# A nanobody on the helical face of MIF

The surface this nanobody covers on macrophage migration inhibitory factor (MIF) from Eubacterium is mostly helical. Alanines and a glycine leave room for a binder's side chains to lie close to the target backbone, with leucines, a proline and a methionine nearby and several acidic residues around them.

Target sequence: MPYIQISLSKKLTDEEKRALAAGVAALVPMLPGKPGDRAIVQIDDGCSLYRGGEPAACAFMETRLYGKTPEPYLRAYTEKLFELFEEQLGYGGNQIYFNILELDHWGSKGSLR

Starting nanobody (VHH) sequence: QVQLQESGGGLVQPGGSLRLSCAASGFTLGKHFMYWVRQAPEKGLEWVSTIAPYSDYAYYKDSVKGRFTVSRDNAKNTLYLQMNSLKPEDAAQYYCARFYAGLGSGSTFKYRGQGTQVTVSS

This is the structural model for those sequences.
């Protein structure tokens, strides 16, 4: 079950957040064994983001995954996420930052996996 | 010039099926995240499904999951929504759309057509 956290300098309406979250969730199945309807997408809009001590118009996204995913799938997933953010949020490629965390321990359904 | 034209709506009985079409012109539909949204009388726009560029990767509102399928035909530059097991709650004006949210605009669905009406009644 992926957990996806998105931090944006832009403010979004509730409808905009739903549309963005739907776009992200549509991409989750690119990752083997990861159904989109199990992903949790958190959107933190209007964030105070700084780079070099100055306010920065940017987006930072973190995808947290239980277990390992072969790198070609991670690369394809990342390419589509950059496309999504450019198209839907109007950020340039140099305003979008992304990482992927692969975790050995994941708690869900009342226990540790 | 970006244009979208929805079609395929109509009157069906509960449990029936319809296939909606969305013909795109002025852009390559396969390059974009495409959305199906709907609006019932006196309601706001409701998100239904999203399909990712150059793929079959799609996401659905829980209440339509398993009943609706979004697809596209890139050769015809056309998006489809196959709707099965229709319920009265599905009755609405249906739109296909591209989504864009820029600073200071707040616009949710920058490009959409006039919509097509789906009516479900016994």
């Amino acid at each position: 079950m992926p957990y996806i956290q998105i931090s944006l300098s832009k403010k979004l309406t509730d409808e905009e957040k739903r549309a963005l979250a739907a776009g992200v969730a549509a991409l989750v199945p690119m990752l083997p064994g990861k159904p989109g309807d199990r992903a949790i997408v958190q959107i933190d809009d209007g964030c105070s983001l700084y780079r070099g001590g100055e306010p920065a118009a940017c987006a930072f996204m973190e995808t947290r995954l239980y277990g390992k995913t072969p790198e070609p799938y991670l690369r394809a997933y990342t390419e589509k996420l950059f496309e999504l953010f450019e198209e839907q949020l109007g950020y340039g490629g140099n305003q979008i930052y992304f990482n992927i965390l692969e975790l050995d321990h994941w708690g869900s359904k009342g226990s540790l996996r | 010039q970006v244009q979208l034209q929805e079609s395929g709506g109509g009157l069906v009985q509960p449990g029936g099926s319809l296939r909606l079409s969305c013909a795109a012109s002025g852009f390559t539909l396969g390059k974009h995240f495409m959305y199906w949204v709907r609006q019932a009388p006196e309601k706001g726009l409701e998100w239904v499904s999203t399909i990712a560029p150059y793929s079959d990767y799609a996401y659905y509102k829980d209440s339509v999951k398993g009943r609706f399928t979004v697809s596209r035909d890139n050769a015809k530059n056309t998006l489809y929504l196959q709707m099965n097991s229709l319920k009265p709650e599905d009755a609405a004006q249906y739109y296909c759309a591209r989504f864009y949210a820029g600073l200071g605009s707040g616009s949710t669905f920058k490009y959409r057509g006039q919509g097509t009406q789906v009516t479900v009644s016994s």

All structures and outcomes here come from computation, and none from experiment. Residues are numbered sequentially along each chain, without an antibody numbering scheme. Every mutation is in the binder, and each mutant is ranked against the current lead, the best design up to that point.

## CDR2 and CDR3 across the helices

Is Y57N predicted to strengthen binding to the target?

Prediction: No, binding gets much weaker. In CDR2, the binder's Tyr57 rests against the target's Pro29 and Met30. Asparagine is shorter and more polar, so it probably cannot cover this nonpolar patch, though the mutant has no reliable modelled pose to confirm that.

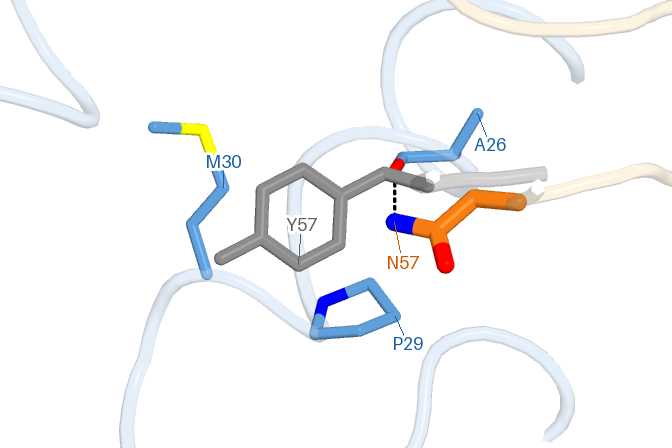
Y57N near target Ala26, Pro29 and Met30, with the old side chain gray, the new one orange and target residues blue. Dashes in these pictures mark polar contacts in a single prediction; only those that persist from model to model count as bonds in the text.

Is T108V expected to make this a better binder?

Prediction: No, a far worse one. Thr108 in CDR3 touches target Glu15 and hydrogen-bonds to it. The mutant cannot be placed with confidence, but valine swaps a hydroxyl for a methyl, plausibly leaving nonpolar bulk against a charged group.

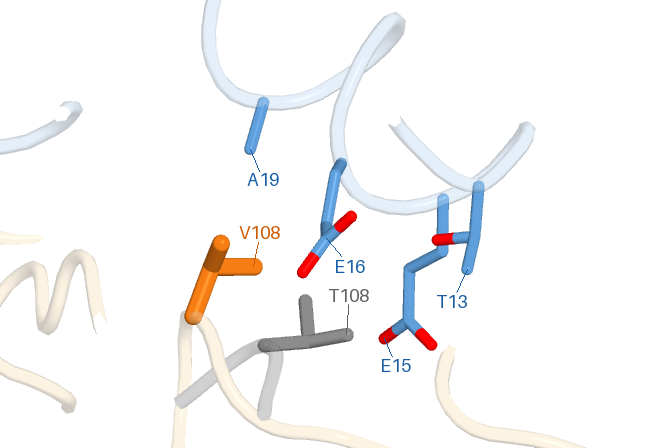
T108V laid onto the earlier design's pose, with target Thr13, Glu15, Glu16 and Ala19.

Does the F99R mutant gain or lose predicted affinity relative to the current lead?

Prediction: It loses a great deal. Phe99 in CDR3 lies against target Glu16, Ala19, Leu20 and Gln88. Arginine yields no convincing complex; its charge probably suits the alanine and leucine poorly, despite the neighbouring glutamate.

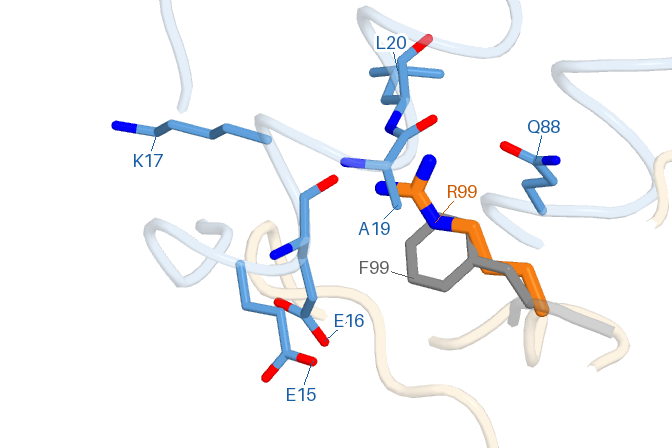
F99R laid onto the earlier design's pose, with target residues including Glu16, Ala19, Leu20 and Gln88.

Should we expect Y100G to hurt binding?

Prediction: Yes, binding suffers. The binder's Tyr100 leans on target Gln88 and Gly90, whereas glycine only grazes Glu87. Binder Phe99 and Ala101 also lose their packing against target Glu16, and binder Tyr35 its packing against Gln88, suggesting that a more flexible CDR3 unsettles its neighbours.

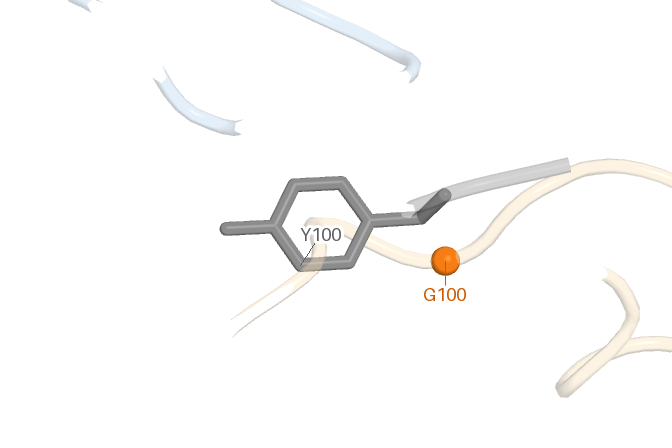
Y100G, with the old binder laid onto the new pose and no target residue close enough to draw.

By the computed estimate, does Y59L strengthen, weaken or preserve binding?

Prediction: It strengthens binding, and this mutant replaces the starting design as the current lead. Leucine in CDR2 covers the same target residues as tyrosine did: Ala22, Ala25, Ala26 and Asp37. Nearby, binder Tyr57 leaves target Met30 for Ala26 and Gly36, hydrogen-bonding to the Gly36 backbone, while binder Tyr35 and Thr108 lose some packing. The smaller side chain may let CDR2 settle more comfortably on the alanines.

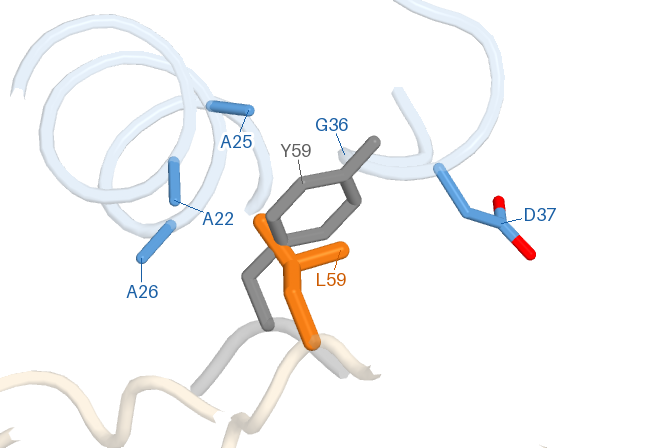
Y59L with target Ala22, Ala25, Ala26, Gly36 and Asp37.

## The acidic rim and the neighbouring helix surface

Are Y100R and A101L together predicted to strengthen binding?

Prediction: No, binding gets much weaker. In the current lead, Tyr100 contacts target Glu87, Gln88 and Gly90, while binder Ala101 touches Glu16 and forms a backbone-to-backbone hydrogen bond with Gln88. Leucine might crowd that close approach, but there is no dependable pose, and neither mutation can be blamed alone.

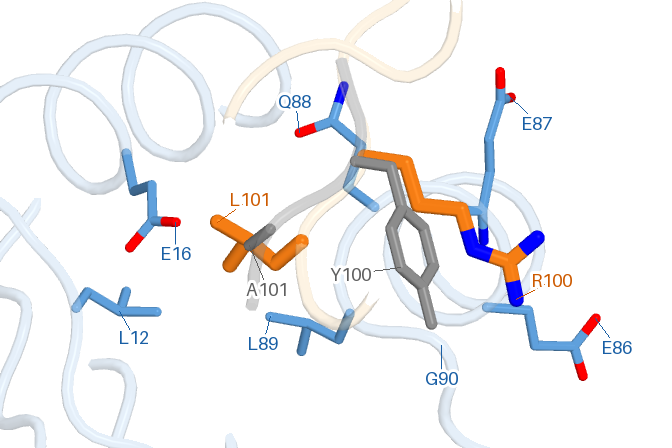
Y100R and A101L with target residues including Glu16, Glu87, Gln88 and Gly90.

Is Y100K expected to make a better binder?

Prediction: Yes, it does, and it joins Y59L in the current lead. Lysine only brushes target Glu87, Gln88 and Gly90, where tyrosine made fuller contact. Elsewhere, target Glu15 gains a hydrogen bond from the backbone of framework Leu45 and packing from binder Thr108. The local contacts do not explain the gain, though a positive charge near acidic Glu87 may help.

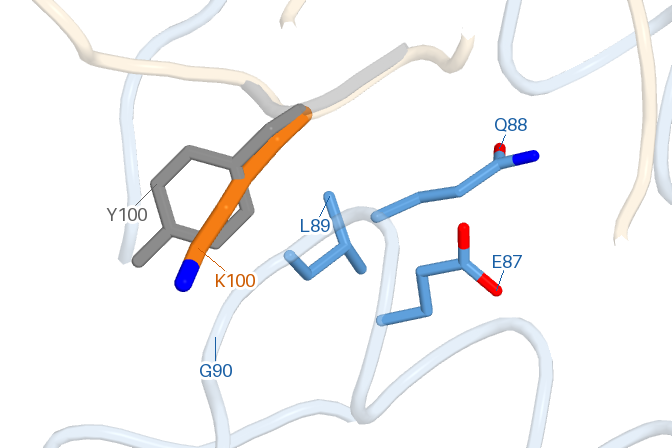
Y100K with target Glu87, Gln88, Leu89 and Gly90.

Does the mutant with P53S and T108G gain or lose predicted affinity?

Prediction: It gains affinity, and both mutations are carried forward. Pro53 in CDR2 has no steady contact, and serine just reaches target Lys80. Thr108 in CDR3 lies against target Glu15 and Glu16, while glycine only skims Glu16.

The clearer change is at target Ala26, which gains packing from binder Phe33 and Tyr54, and a hydrogen bond from Tyr54 to its backbone. Binder Leu45, Thr50 and Ala52 give up contacts. Removing proline may let CDR2 reposition, but the credit belongs to the pair. Evidently the hydroxyl at binder position 108 is dispensable in this setting.

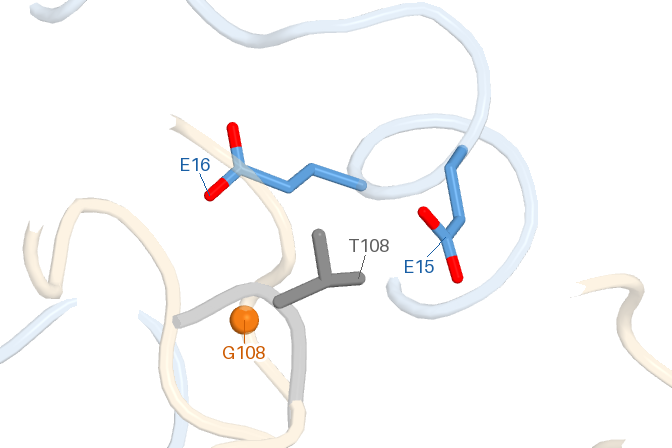
T108G with target Glu15 and Glu16.

Should we expect Y35E with G106P to hurt binding?

Prediction: Yes, badly. Tyr35 in CDR1 rests on target Ala19 and hydrogen-bonds to its backbone and to Gln88; the backbone of Gly106 in CDR3 bonds to target Thr13. No trustworthy pose emerges for the mutant. Glutamate brings charge to a partly nonpolar site, and proline restricts the backbone and lacks an amide hydrogen, so either could be responsible.

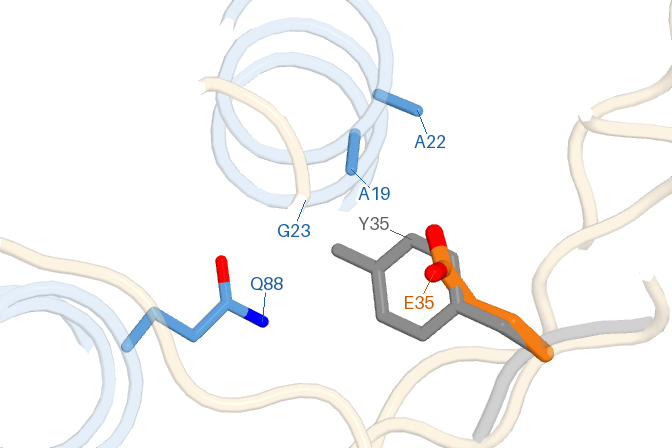
Y35E laid onto the earlier design's pose, with target Ala19, Ala22, Gly23 and Gln88.

## The patch around target Ala26 and Pro29

By the computed estimate, does Y57Q strengthen, weaken or preserve binding?

Prediction: It weakens binding sharply. Binder Tyr57 now covers target Ala26 and Pro29 and hydrogen-bonds to the backbones of Gly36 and Asp37. Glutamine keeps only the Pro29 contact, and binder Phe33 and Tyr54 lose their hold on Ala26. Like asparagine, it seems to lack the ring's combination of surface and reach.

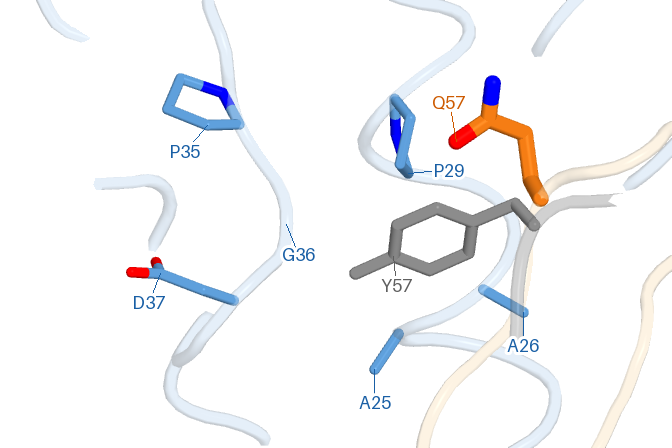
Y57Q with target residues including Ala26, Pro29, Gly36 and Asp37.

Is Y54M predicted to strengthen binding?

Prediction: No, binding gets weaker. Tyr54 in CDR2 spans target Ala26, Leu27 and Met30 and hydrogen-bonds to the Ala26 backbone. Methionine has no hydroxyl to offer and makes only a glancing contact with target Lys80. Hydrophobic character alone appears insufficient here.

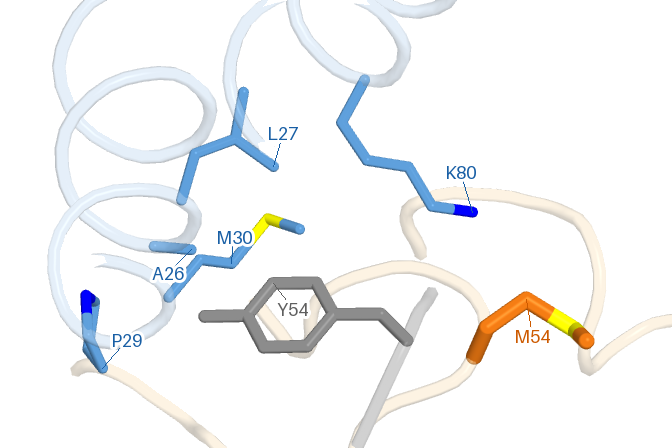
Y54M with target Ala26, Leu27, Pro29, Met30 and Lys80.

Are Y57L and K100G together expected to make a better binder?

Prediction: No, a far worse one. Leucine lies on target Met30, giving up the tyrosine's packing on Ala26 and Pro29 and its bonds to the target backbone. Glycine, like the lysine it replaces, hardly meets target Glu87 and Gln88. New hydrogen bonds from binder Ser53 to target Lys80 and Glu83 do not compensate, and both mutations may contribute to the loss.

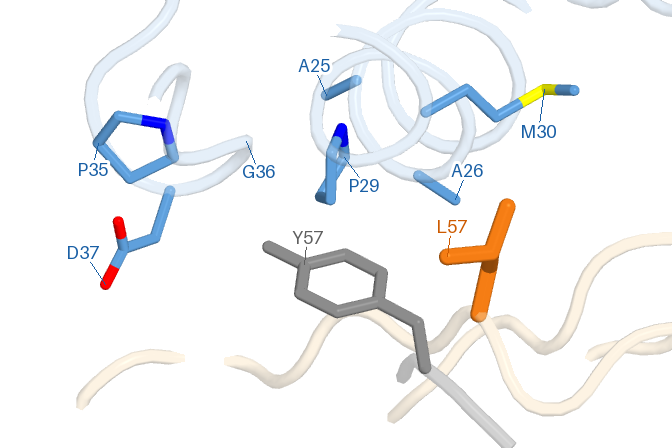
Y57L with target residues including Ala26, Pro29, Met30, Gly36 and Asp37.

## Around target Glu16, Ala19 and Gln88

Does the G102H mutant gain or lose predicted affinity?

Prediction: Neither, and the current lead stands. This CDR3 position hydrogen-bonds to target Glu16 through its backbone, and histidine keeps that bond. That probably explains the tolerance, even though binder Gly106 loses its bond to target Thr13.

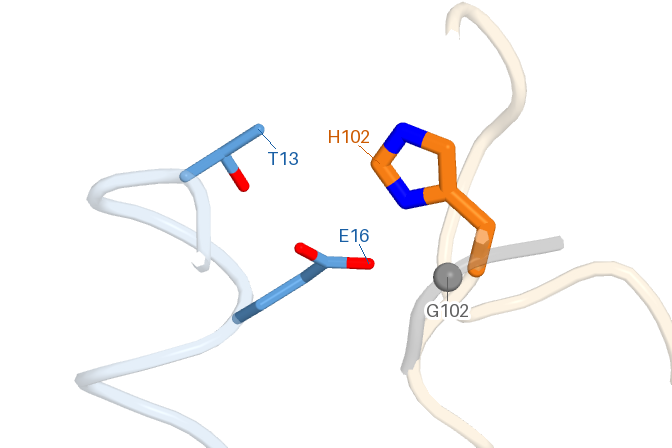
G102H with target Thr13 and Glu16.

Should we expect Y35L to hurt binding?

Prediction: No, it is essentially neutral, and is not carried forward. Leucine loses the tyrosine's hydrogen bonds to target Ala19 and Gln88 and scarcely reaches Ala19. Among other shifts, the backbones of binder Trp47 and Gly108 gain bonds to target Glu15 and Glu16, respectively, which may offset the losses. A well-connected residue can still be replaceable.

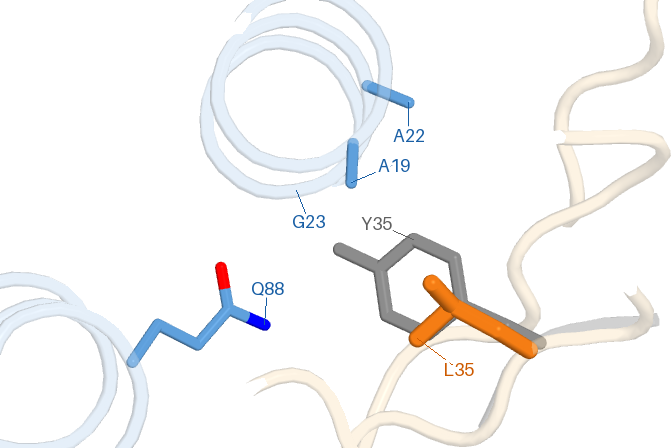
Y35L with target Ala19, Ala22, Gly23 and Gln88.

By the computed estimate, do K100Q and A101H together strengthen, weaken or preserve binding?

Prediction: They weaken it greatly. Glutamine sits more firmly on target Glu87 than lysine does. Histidine hydrogen-bonds to target Glu16 and contacts Gln88 and Leu89, but the backbone bond that alanine made to Gln88 moves to Glu87. Binder Phe99 loses target Leu20, and binder Gly102 and Gly106 lose their backbone bonds. Added bulk may displace CDR3, and the missing positive charge may also matter.

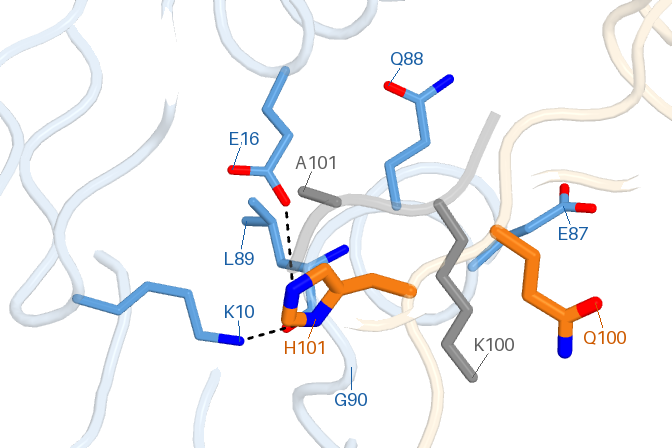
K100Q and A101H, with the old binder laid onto the new pose, near target Glu16, Glu87, Gln88 and Leu89.

## The helix shared by CDR2 and CDR3

Are Y54H and G108T together predicted to strengthen binding?

Prediction: No, binding gets much weaker. Histidine hydrogen-bonds to target Lys80 in place of the tyrosine's contacts with Ala26, Leu27 and Met30. The restored threonine bonds to target Glu15 and rests on Glu16, making more contact than glycine. Given Y54M, losing the tyrosine is a plausible cause, but the two mutations are not separated here.

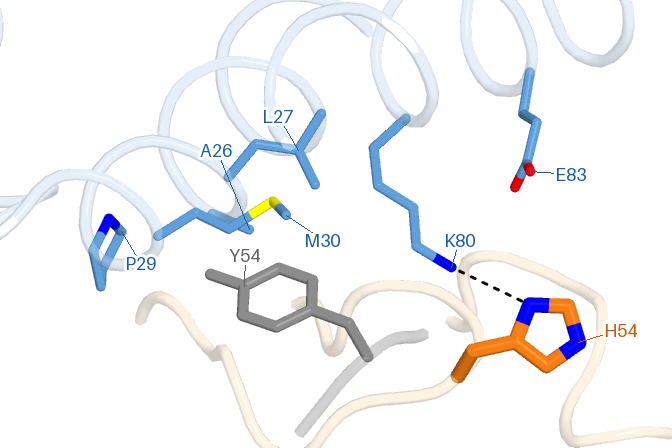
Y54H with target residues including Ala26, Leu27, Met30 and Lys80.

Are L59Y and F99P together expected to make a better binder?

Prediction: No, a far worse one. Tyrosine keeps leucine's contacts and adds target Gly36, but reverses an earlier favorable mutation. Proline retains only target Gln88 among the phenylalanine's partners, losing Glu16, Ala19 and Leu20. Binder Phe33 and Tyr54 also lose target Ala26. Both mutations probably carry a cost.

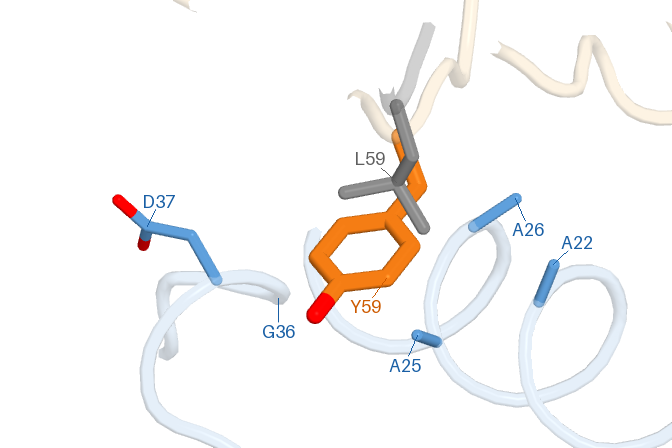
L59Y with target Ala22, Ala25, Ala26, Gly36 and Asp37.

## The whole interface

The best design of the series carries P53S, Y59L, Y100K and T108G. It ranks far above the start, and its interface is predicted with confidence.

Its sequence: QVQLQESGGGLVQPGGSLRLSCAASGFTLGKHFMYWVRQAPEKGLEWVSTIASYSDYALYKDSVKGRFTVSRDNAKNTLYLQMNSLKPEDAAQYYCARFKAGLGSGSGFKYRGQGTQVTVSS

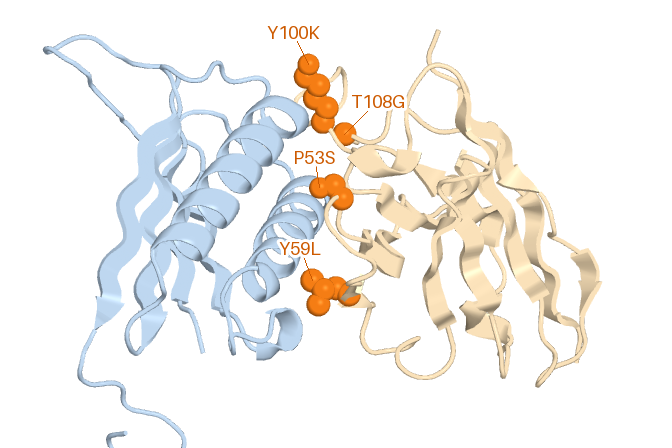
The whole final complex, with the target pale blue, the binder pale orange and side chains that differ from the start as orange spheres.

The predictions favor aromatic side chains laid over the target's nonpolar helix surface. Binder Tyr54 and Tyr57 combine packing around target Ala26 with hydrogen bonds to the target backbone, and binder Phe99 covers target Ala19 and Leu20. Every mutant that replaces one of these ranks lower. At binder position 59, leucine is preferred to tyrosine. Binder Phe33 and Trp47 add packing, and His32 and Arg98 engage target Glu87, although no mutant tests their importance.

At the acidic rim, the predictions favor lysine at binder position 100 and a CDR3 that can bond through its backbone, with alanine kept at 101. Binder Ser53 and Gly108 are supported as a pair, while leucine at 35 and histidine at 102 are tolerated.

The binder substitutions to avoid are amides at 57, methionine at 54, arginine at 99, glycine at 100 and valine at 108. On the weaker evidence of paired mutations, the predictions also disfavor histidine at 54, leucine at 57, bulk at 101, glutamate at 35 and proline at 99 or 106.